# Nanobody replacements at a helical site on a Fido domain protein

This site asks a binder to bury grease without stranding charge. The target, a Fido domain-containing protein from the Patescibacteria group, presents a helical surface where leucines, a valine and a methionine lie beside glutamates and lysines. Nonpolar side chains need a close fit, while charged ones need water or a polar partner. All structures and binding outcomes here come from a model, and none is measured.

Target sequence: MTSAKKTFQPVTLSGVCLIYELLHKNGFVSFPLTGGGKQKVDALVANINGSYFGVTPYETAELRAVAYLYFLIKDHPFTDGNKRTASLVFEVVCEMNSLKPNYQDFTLDALAVFIEKTREPDHQDVIRKLAKELFLKHEPERF

Starting nanobody: EVQLVESGGGLVQAGGSLRLSCVASGIDVSKGHLAWYRQPPGNERDWVATIWDILILYADSVKGRFTVSRDNAKNTLYLQMNSLEPEDTATYYCWDLWTKIWGQGTLVTVSS

Numbering runs sequentially along each chain and follows no antibody scheme. Replacements are always in the binder. Each candidate is built on and compared with the incumbent, the best design so far.

## Candidate 1

The replacement p.Asp53Glu is predicted to impair binding severely. In the starting design, CDR2 residue Asp53 rests against target Leu22 and forms a salt bridge with target Lys25. Glutamate keeps the charge but adds a methylene, and the model can no longer place the binder reliably. The carboxylate's reach may therefore matter as well as its charge.

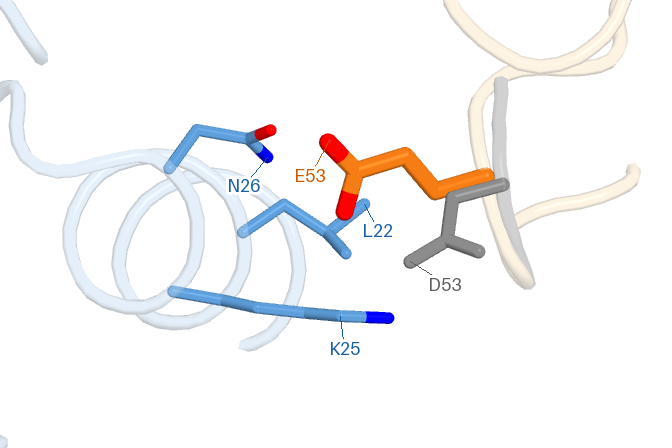
The p.Asp53Glu variant laid onto the earlier pose, with the old side chain gray, the new one orange, and target Leu22, Lys25 and Asn26 blue. The close-ups each come from a single predicted structure, whose polar contacts are dashed; the text counts only contacts that most of the models share.

## Candidate 2

With p.Ala59Glu, the design scores far below the incumbent. Ala59, in CDR2, only grazes target Gln9, and the variant has no dependable pose. So slight a contact does not explain the loss, though a larger, charged side chain may be hard to accommodate here.

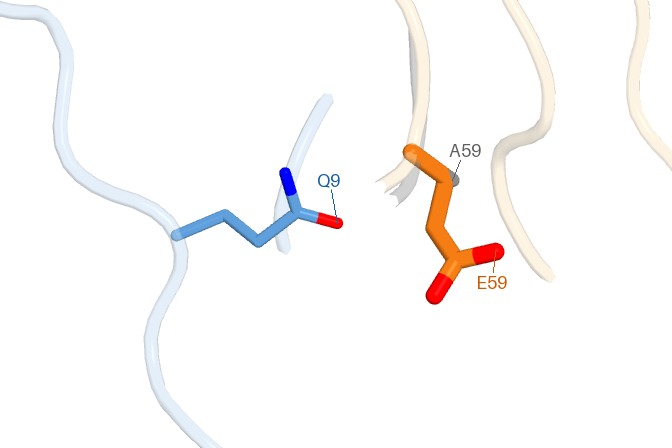
The p.Ala59Glu variant laid onto the earlier pose, beside target Gln9.

## Candidate 3

The calculation strongly disfavors p.Asp53Thr + p.Ile54Pro + p.Tyr58Phe, all in CDR2. Threonine lacks the charge that pairs with target Lys25. Proline constrains the backbone where Ile54 lies against target Leu18 and Leu22, while phenylalanine removes a hydroxyl from a residue that just brushes target Gln9. Placement becomes uncertain, and the three effects cannot be separated.

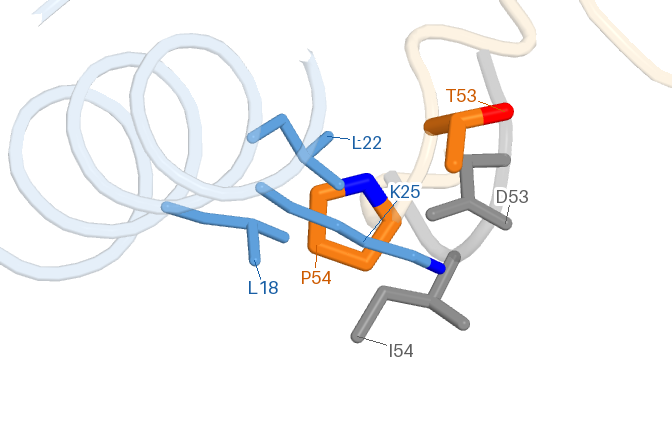
The p.Asp53Thr and p.Ile54Pro replacements laid onto the earlier pose, with target Leu18, Leu22 and Lys25.

## Candidate 4

A large loss of binding is predicted for p.Leu34Met + p.Trp52Tyr + p.Ile54Gly. Leu34, in CDR1, has no lasting target contact, but Trp52 covers target Leu22, Leu23 and Leu88. Tyrosine offers a smaller, more polar ring, and glycine removes the neighboring Ile54 side chain altogether. Reduced nonpolar coverage could explain why no trustworthy pose emerges.

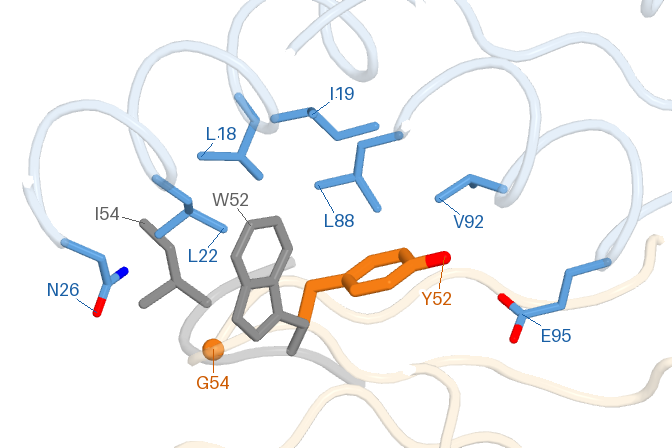
The p.Trp52Tyr and p.Ile54Gly replacements laid onto the earlier pose, with target residues including Leu18, Leu22 and Leu88.

## Candidate 5

The combination p.His33Phe + p.Trp52Phe + p.Ile54Pro scores well below the incumbent. His33, in CDR1, hydrogen-bonds to target Glu95, which phenylalanine cannot do. The other replacements shrink the ring over the target's leucines and put proline beside it. The pose is unreliable, so keeping position 52 aromatic is not enough in this company.

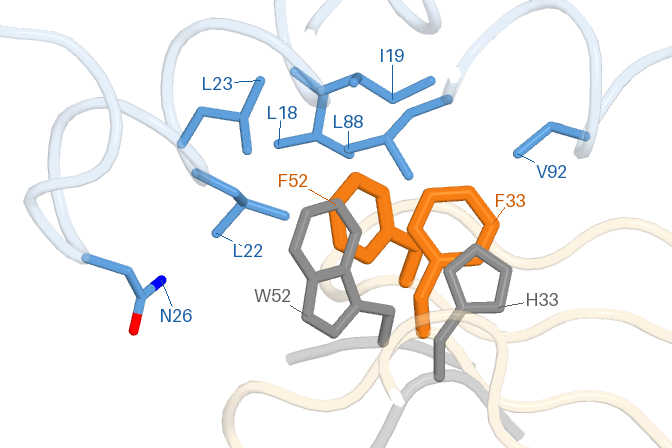
The p.Trp52Phe and p.His33Phe replacements, with target residues including Leu22, Leu23 and Leu88.

## Candidate 6

Predicted binding falls sharply with p.Ile54Leu + p.Leu57Thr + p.Lys100Leu. Leucine moves the branch point at position 54, and threonine shortens the CDR2 side chain that meets target Met96. In CDR3, the binder's Lys100 gives up the charge behind its salt bridge with target Glu91. Any of these could contribute to the model's failure to settle on a pose.

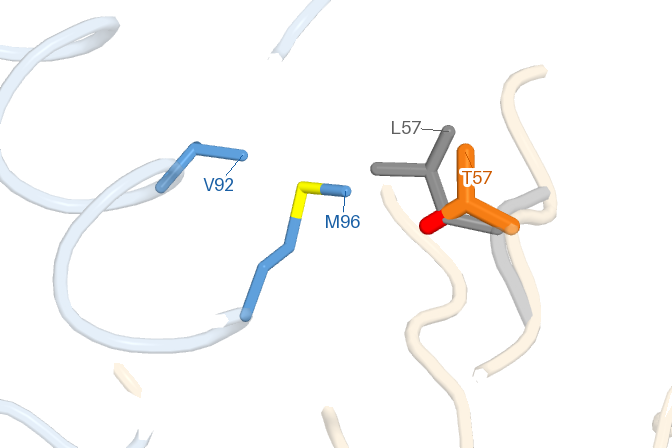
The p.Leu57Thr replacement laid onto the earlier pose, with target Val92 and Met96.

## Candidate 7

The set p.Leu55Met + p.Leu57Arg + p.Tyr58Ser is heavily disfavored by the calculation. The original CDR2 leucines, 55 and 57, contact target Leu18 and Met96 respectively. Methionine is more flexible, arginine brings charge to a nonpolar contact, and serine removes the ring at 58. With no reliable placement, the cause remains unresolved.

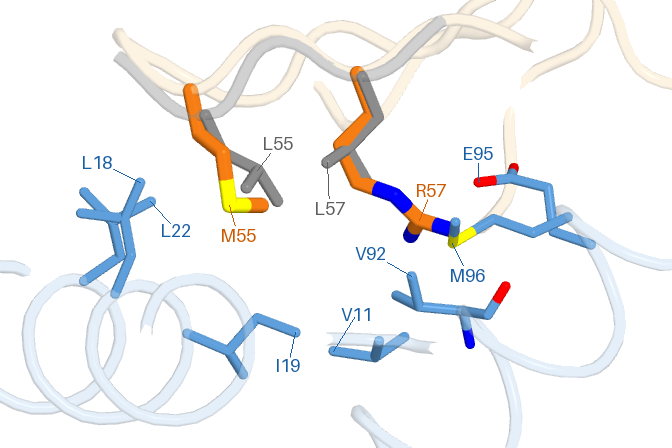
The p.Leu55Met and p.Leu57Arg replacements laid onto the earlier pose, with target residues including Leu18, Val92 and Met96.

## Candidate 8

Introducing p.Asp53Ile + p.Leu55Tyr + p.Trp98Tyr is predicted to impair binding greatly. Isoleucine could suit target Leu22 but cannot pair with target Lys25. One tyrosine adds bulk at target Leu18, while the other shrinks the CDR3 ring touching target Leu88. The resulting pose is uncertain, perhaps because both charge and shape are disturbed.

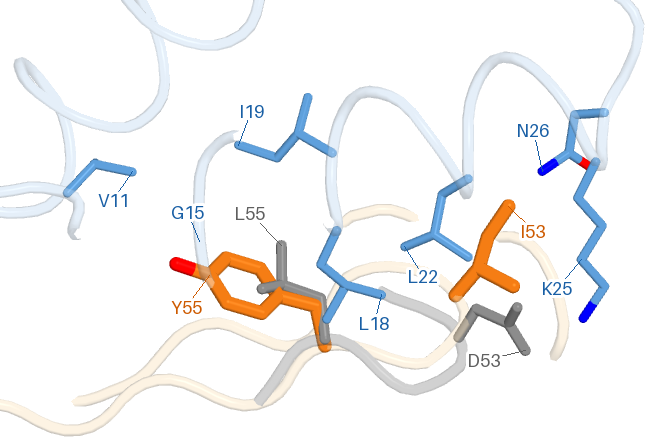
The p.Leu55Tyr and p.Asp53Ile replacements laid onto the earlier pose, with target residues including Leu18, Leu22 and Lys25.

## Candidate 9

Next, p.Ala35Arg + p.Trp52Met + p.Ile54Phe scores far below the incumbent. Ala35, in CDR1, is in marginal contact with target Glu95, so arginine might offer a complementary charge, if it fits. Meanwhile, the residues over the target's leucines stay hydrophobic but change shape considerably. No credible pose results, and any benefit from the arginine is hidden.

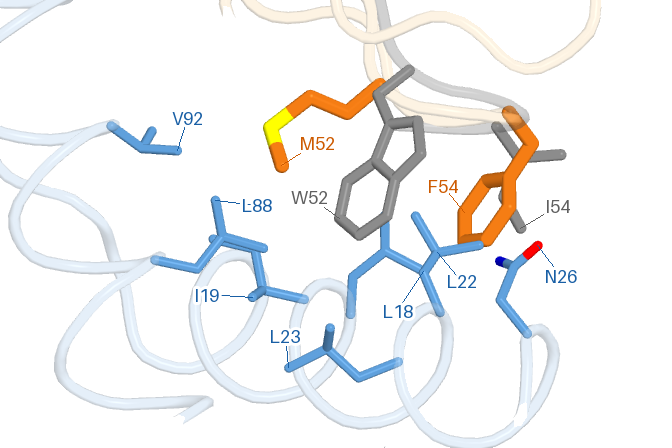
The p.Trp52Met and p.Ile54Phe replacements laid onto the earlier pose, with target residues including Leu18, Leu22, Leu23 and Leu88.

## Candidate 10

The calculation strongly disfavors p.Thr50Asn + p.Leu55Ile + p.Lys100His. Thr50, in CDR2, both touches and hydrogen-bonds to target Glu95, and asparagine offers a different donor geometry. Isoleucine reshapes the contact with target Leu18. Histidine, short and mostly neutral, is probably a poorer partner than lysine for target Glu91. The binder again lacks a well-defined placement.

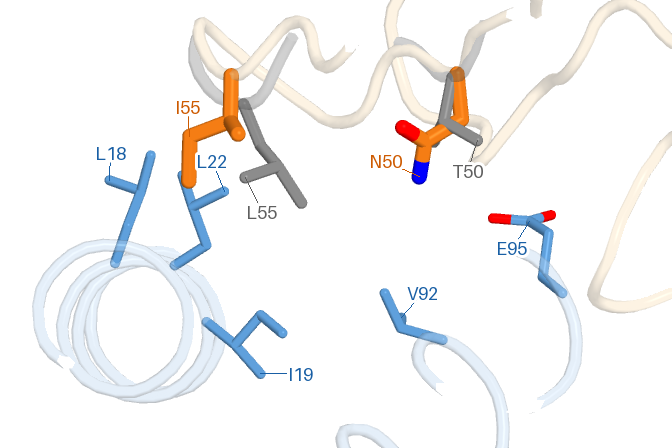
The p.Leu55Ile and p.Thr50Asn replacements laid onto the earlier pose, with target residues including Leu18 and Glu95.

## Candidate 11

The combination p.Asp28Thr + p.Tyr58Phe + p.Leu97Arg is predicted to improve binding and becomes the incumbent, with all three replacements carried forward. In CDR3, Leu97 only skims target Leu88 and Glu91. Arg97 lies against that leucine and forms salt bridges with target Glu91 and Glu95, its hydrocarbon stem and charged tip suiting the mixed surface. Neither Thr28, in CDR1, nor Phe58 holds a steady target contact.

Other contacts shift too. Framework Tyr37 gains a hydrogen bond to target Glu95, and framework Arg45 gains a backbone hydrogen bond with target Lys100. His33 loses its hydrogen bond to target Glu95, Thr50 its packing there, and framework Asp46 its salt bridge with target Lys6. Arginine is the likeliest source of the gain, but this candidate does not isolate it.

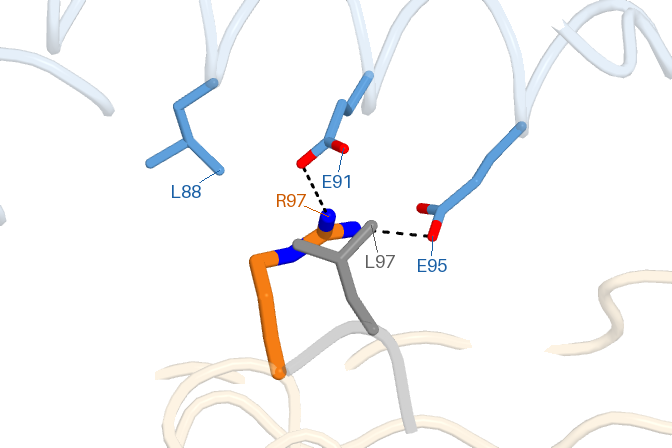
The p.Leu97Arg replacement, with target Leu88, Glu91 and Glu95.

## Candidate 12

Against the new incumbent, p.Trp52Ser + p.Leu55Val + p.Leu57Met is predicted to impair binding badly. Serine strips away the ring covering target Leu22, Leu23 and Leu88, and valine shortens the reach toward target Leu18. Methionine replaces a leucine now only lightly touching target Val92 and Met96. The pose is unreliable despite Arg97, suggesting that its salt bridges cannot substitute for CDR2 packing.

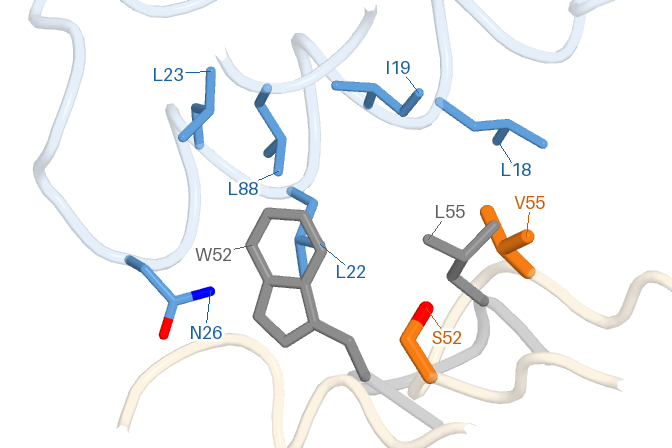
The p.Trp52Ser and p.Leu55Val replacements, with target residues including Leu18, Leu22, Leu23 and Leu88.

## Candidate 13

Alone, p.Arg97Gln scores far below the incumbent. Glutamine hydrogen-bonds to target Glu91 but loses both the salt bridges and the contact with target Leu88. The binder's Trp98 returns to that leucine and its Lys100 pairs again with target Glu91, without making up the difference. This supports a preference for arginine's length and positive charge at position 97.

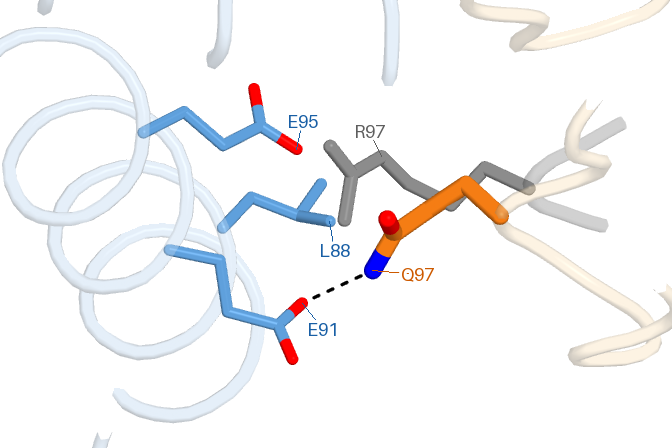
The p.Arg97Gln replacement, with target Leu88, Glu91 and Glu95.

## Candidate 14

The single replacement p.Leu55Ile is strongly disfavored by the calculation. Leu55 sits against target Leu18, and its isomer leaves the binder without a dependable pose. Size and hydrophobicity hardly change, so branching nearer the backbone may spoil the fit or the loop's conformation. This replacement may also have contributed to the outcome of candidate 10.

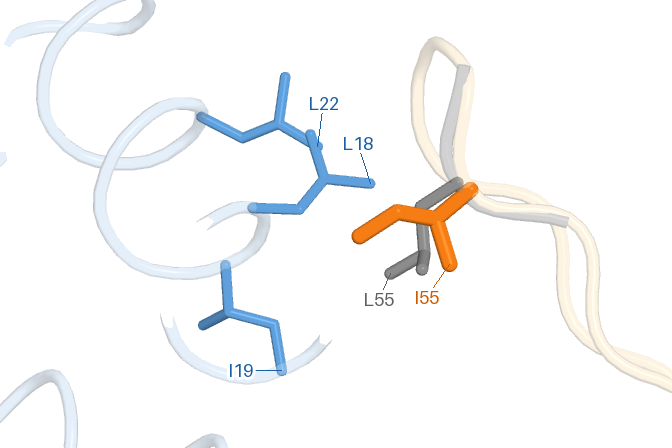
The p.Leu55Ile replacement, with target Leu18, Ile19 and Leu22.

## Candidate 15

With p.Gly32Ser, the design scores above the incumbent and takes its place. Neither residue at this CDR1 position keeps a steady target contact, so direct interactions do not explain the gain. Serine allows less backbone freedom than glycine and might steady the loop.

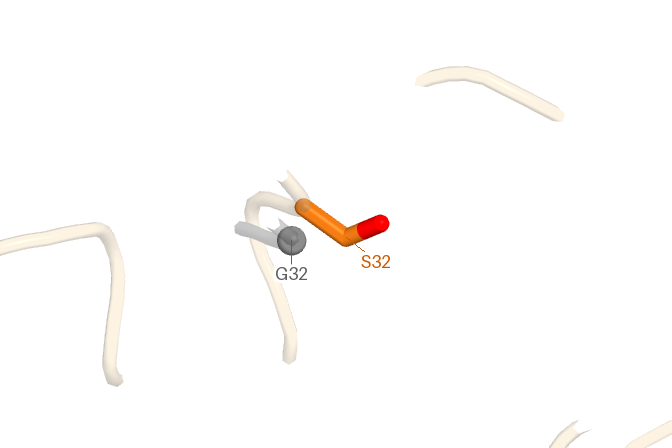
The p.Gly32Ser replacement, with no target residue close enough to be drawn.

## Candidate 16

On its own, p.Leu57Arg is predicted to impair binding greatly and is not kept. Leu57 makes only a glancing contact with target Val92. The variant adopts a different pose, in which Arg57 hydrogen-bonds to the backbone of target Asp105 and lies against target Asp105 and Phe106. A long, charged side chain may be unwelcome near the original nonpolar surface, and its new contacts evidently do not compensate.

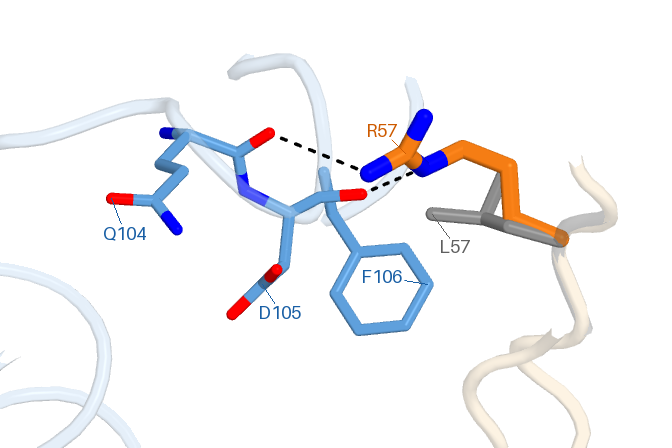
The p.Leu57Arg replacement with the old binder laid onto the new pose, beside target Gln104, Asp105 and Phe106.

## The resulting design

The best design is candidate 15, carrying p.Asp28Thr + p.Gly32Ser + p.Tyr58Phe + p.Leu97Arg. It scores far above the start, although its predicted interface is only moderately confident.

Final sequence: EVQLVESGGGLVQAGGSLRLSCVASGITVSKSHLAWYRQPPGNERDWVATIWDILILFADSVKGRFTVSRDNAKNTLYLQMNSLEPEDTATYYCWDRWTKIWGQGTLVTVSS

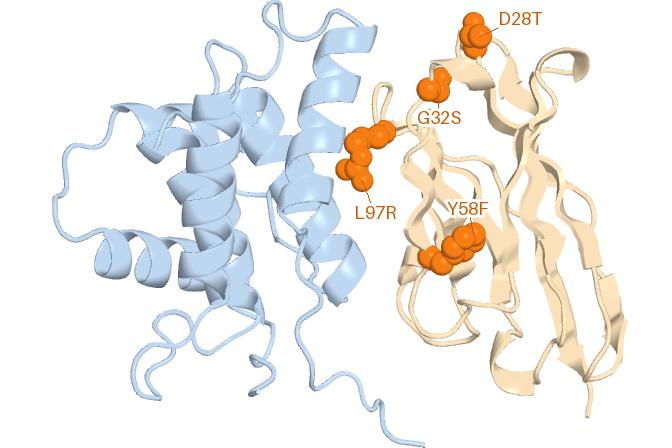
The whole final complex, with the target pale blue, the binder pale orange, and side chains that differ from the start as orange spheres.

## What this target wants from a binder

The predictions favor closely fitted nonpolar side chains over the target's leucines: Trp52 on Leu22, Leu23 and Leu88, with Ile54 and Leu55 on Leu18. Leu55 resists even its isomer, whereas positions 52 and 54 are varied only in combinations, making their individual requirements less certain. Binder His33 also meets target Leu88.

At the charged margins, the calculation favors short, acidic Asp53 opposite target Lys25, and long, positive Arg97 spanning target Leu88, Glu91 and Glu95. The framework adds contacts that no candidate tests directly: Trp47 against target Glu95 and Met96, Tyr37 hydrogen-bonded to that glutamate, and Glu44, Arg45 and Asp46 around target Lys100. Away from the contacts, serine is favored over glycine at binder position 32.

The predictions argue against glutamate at binder positions 53 or 59, isoleucine at 55, arginine at 57 and glutamine at 97. More broadly, they favor leaving the CDR2 stretch from 52 to 55 intact, since every candidate that alters it scores far below its incumbent.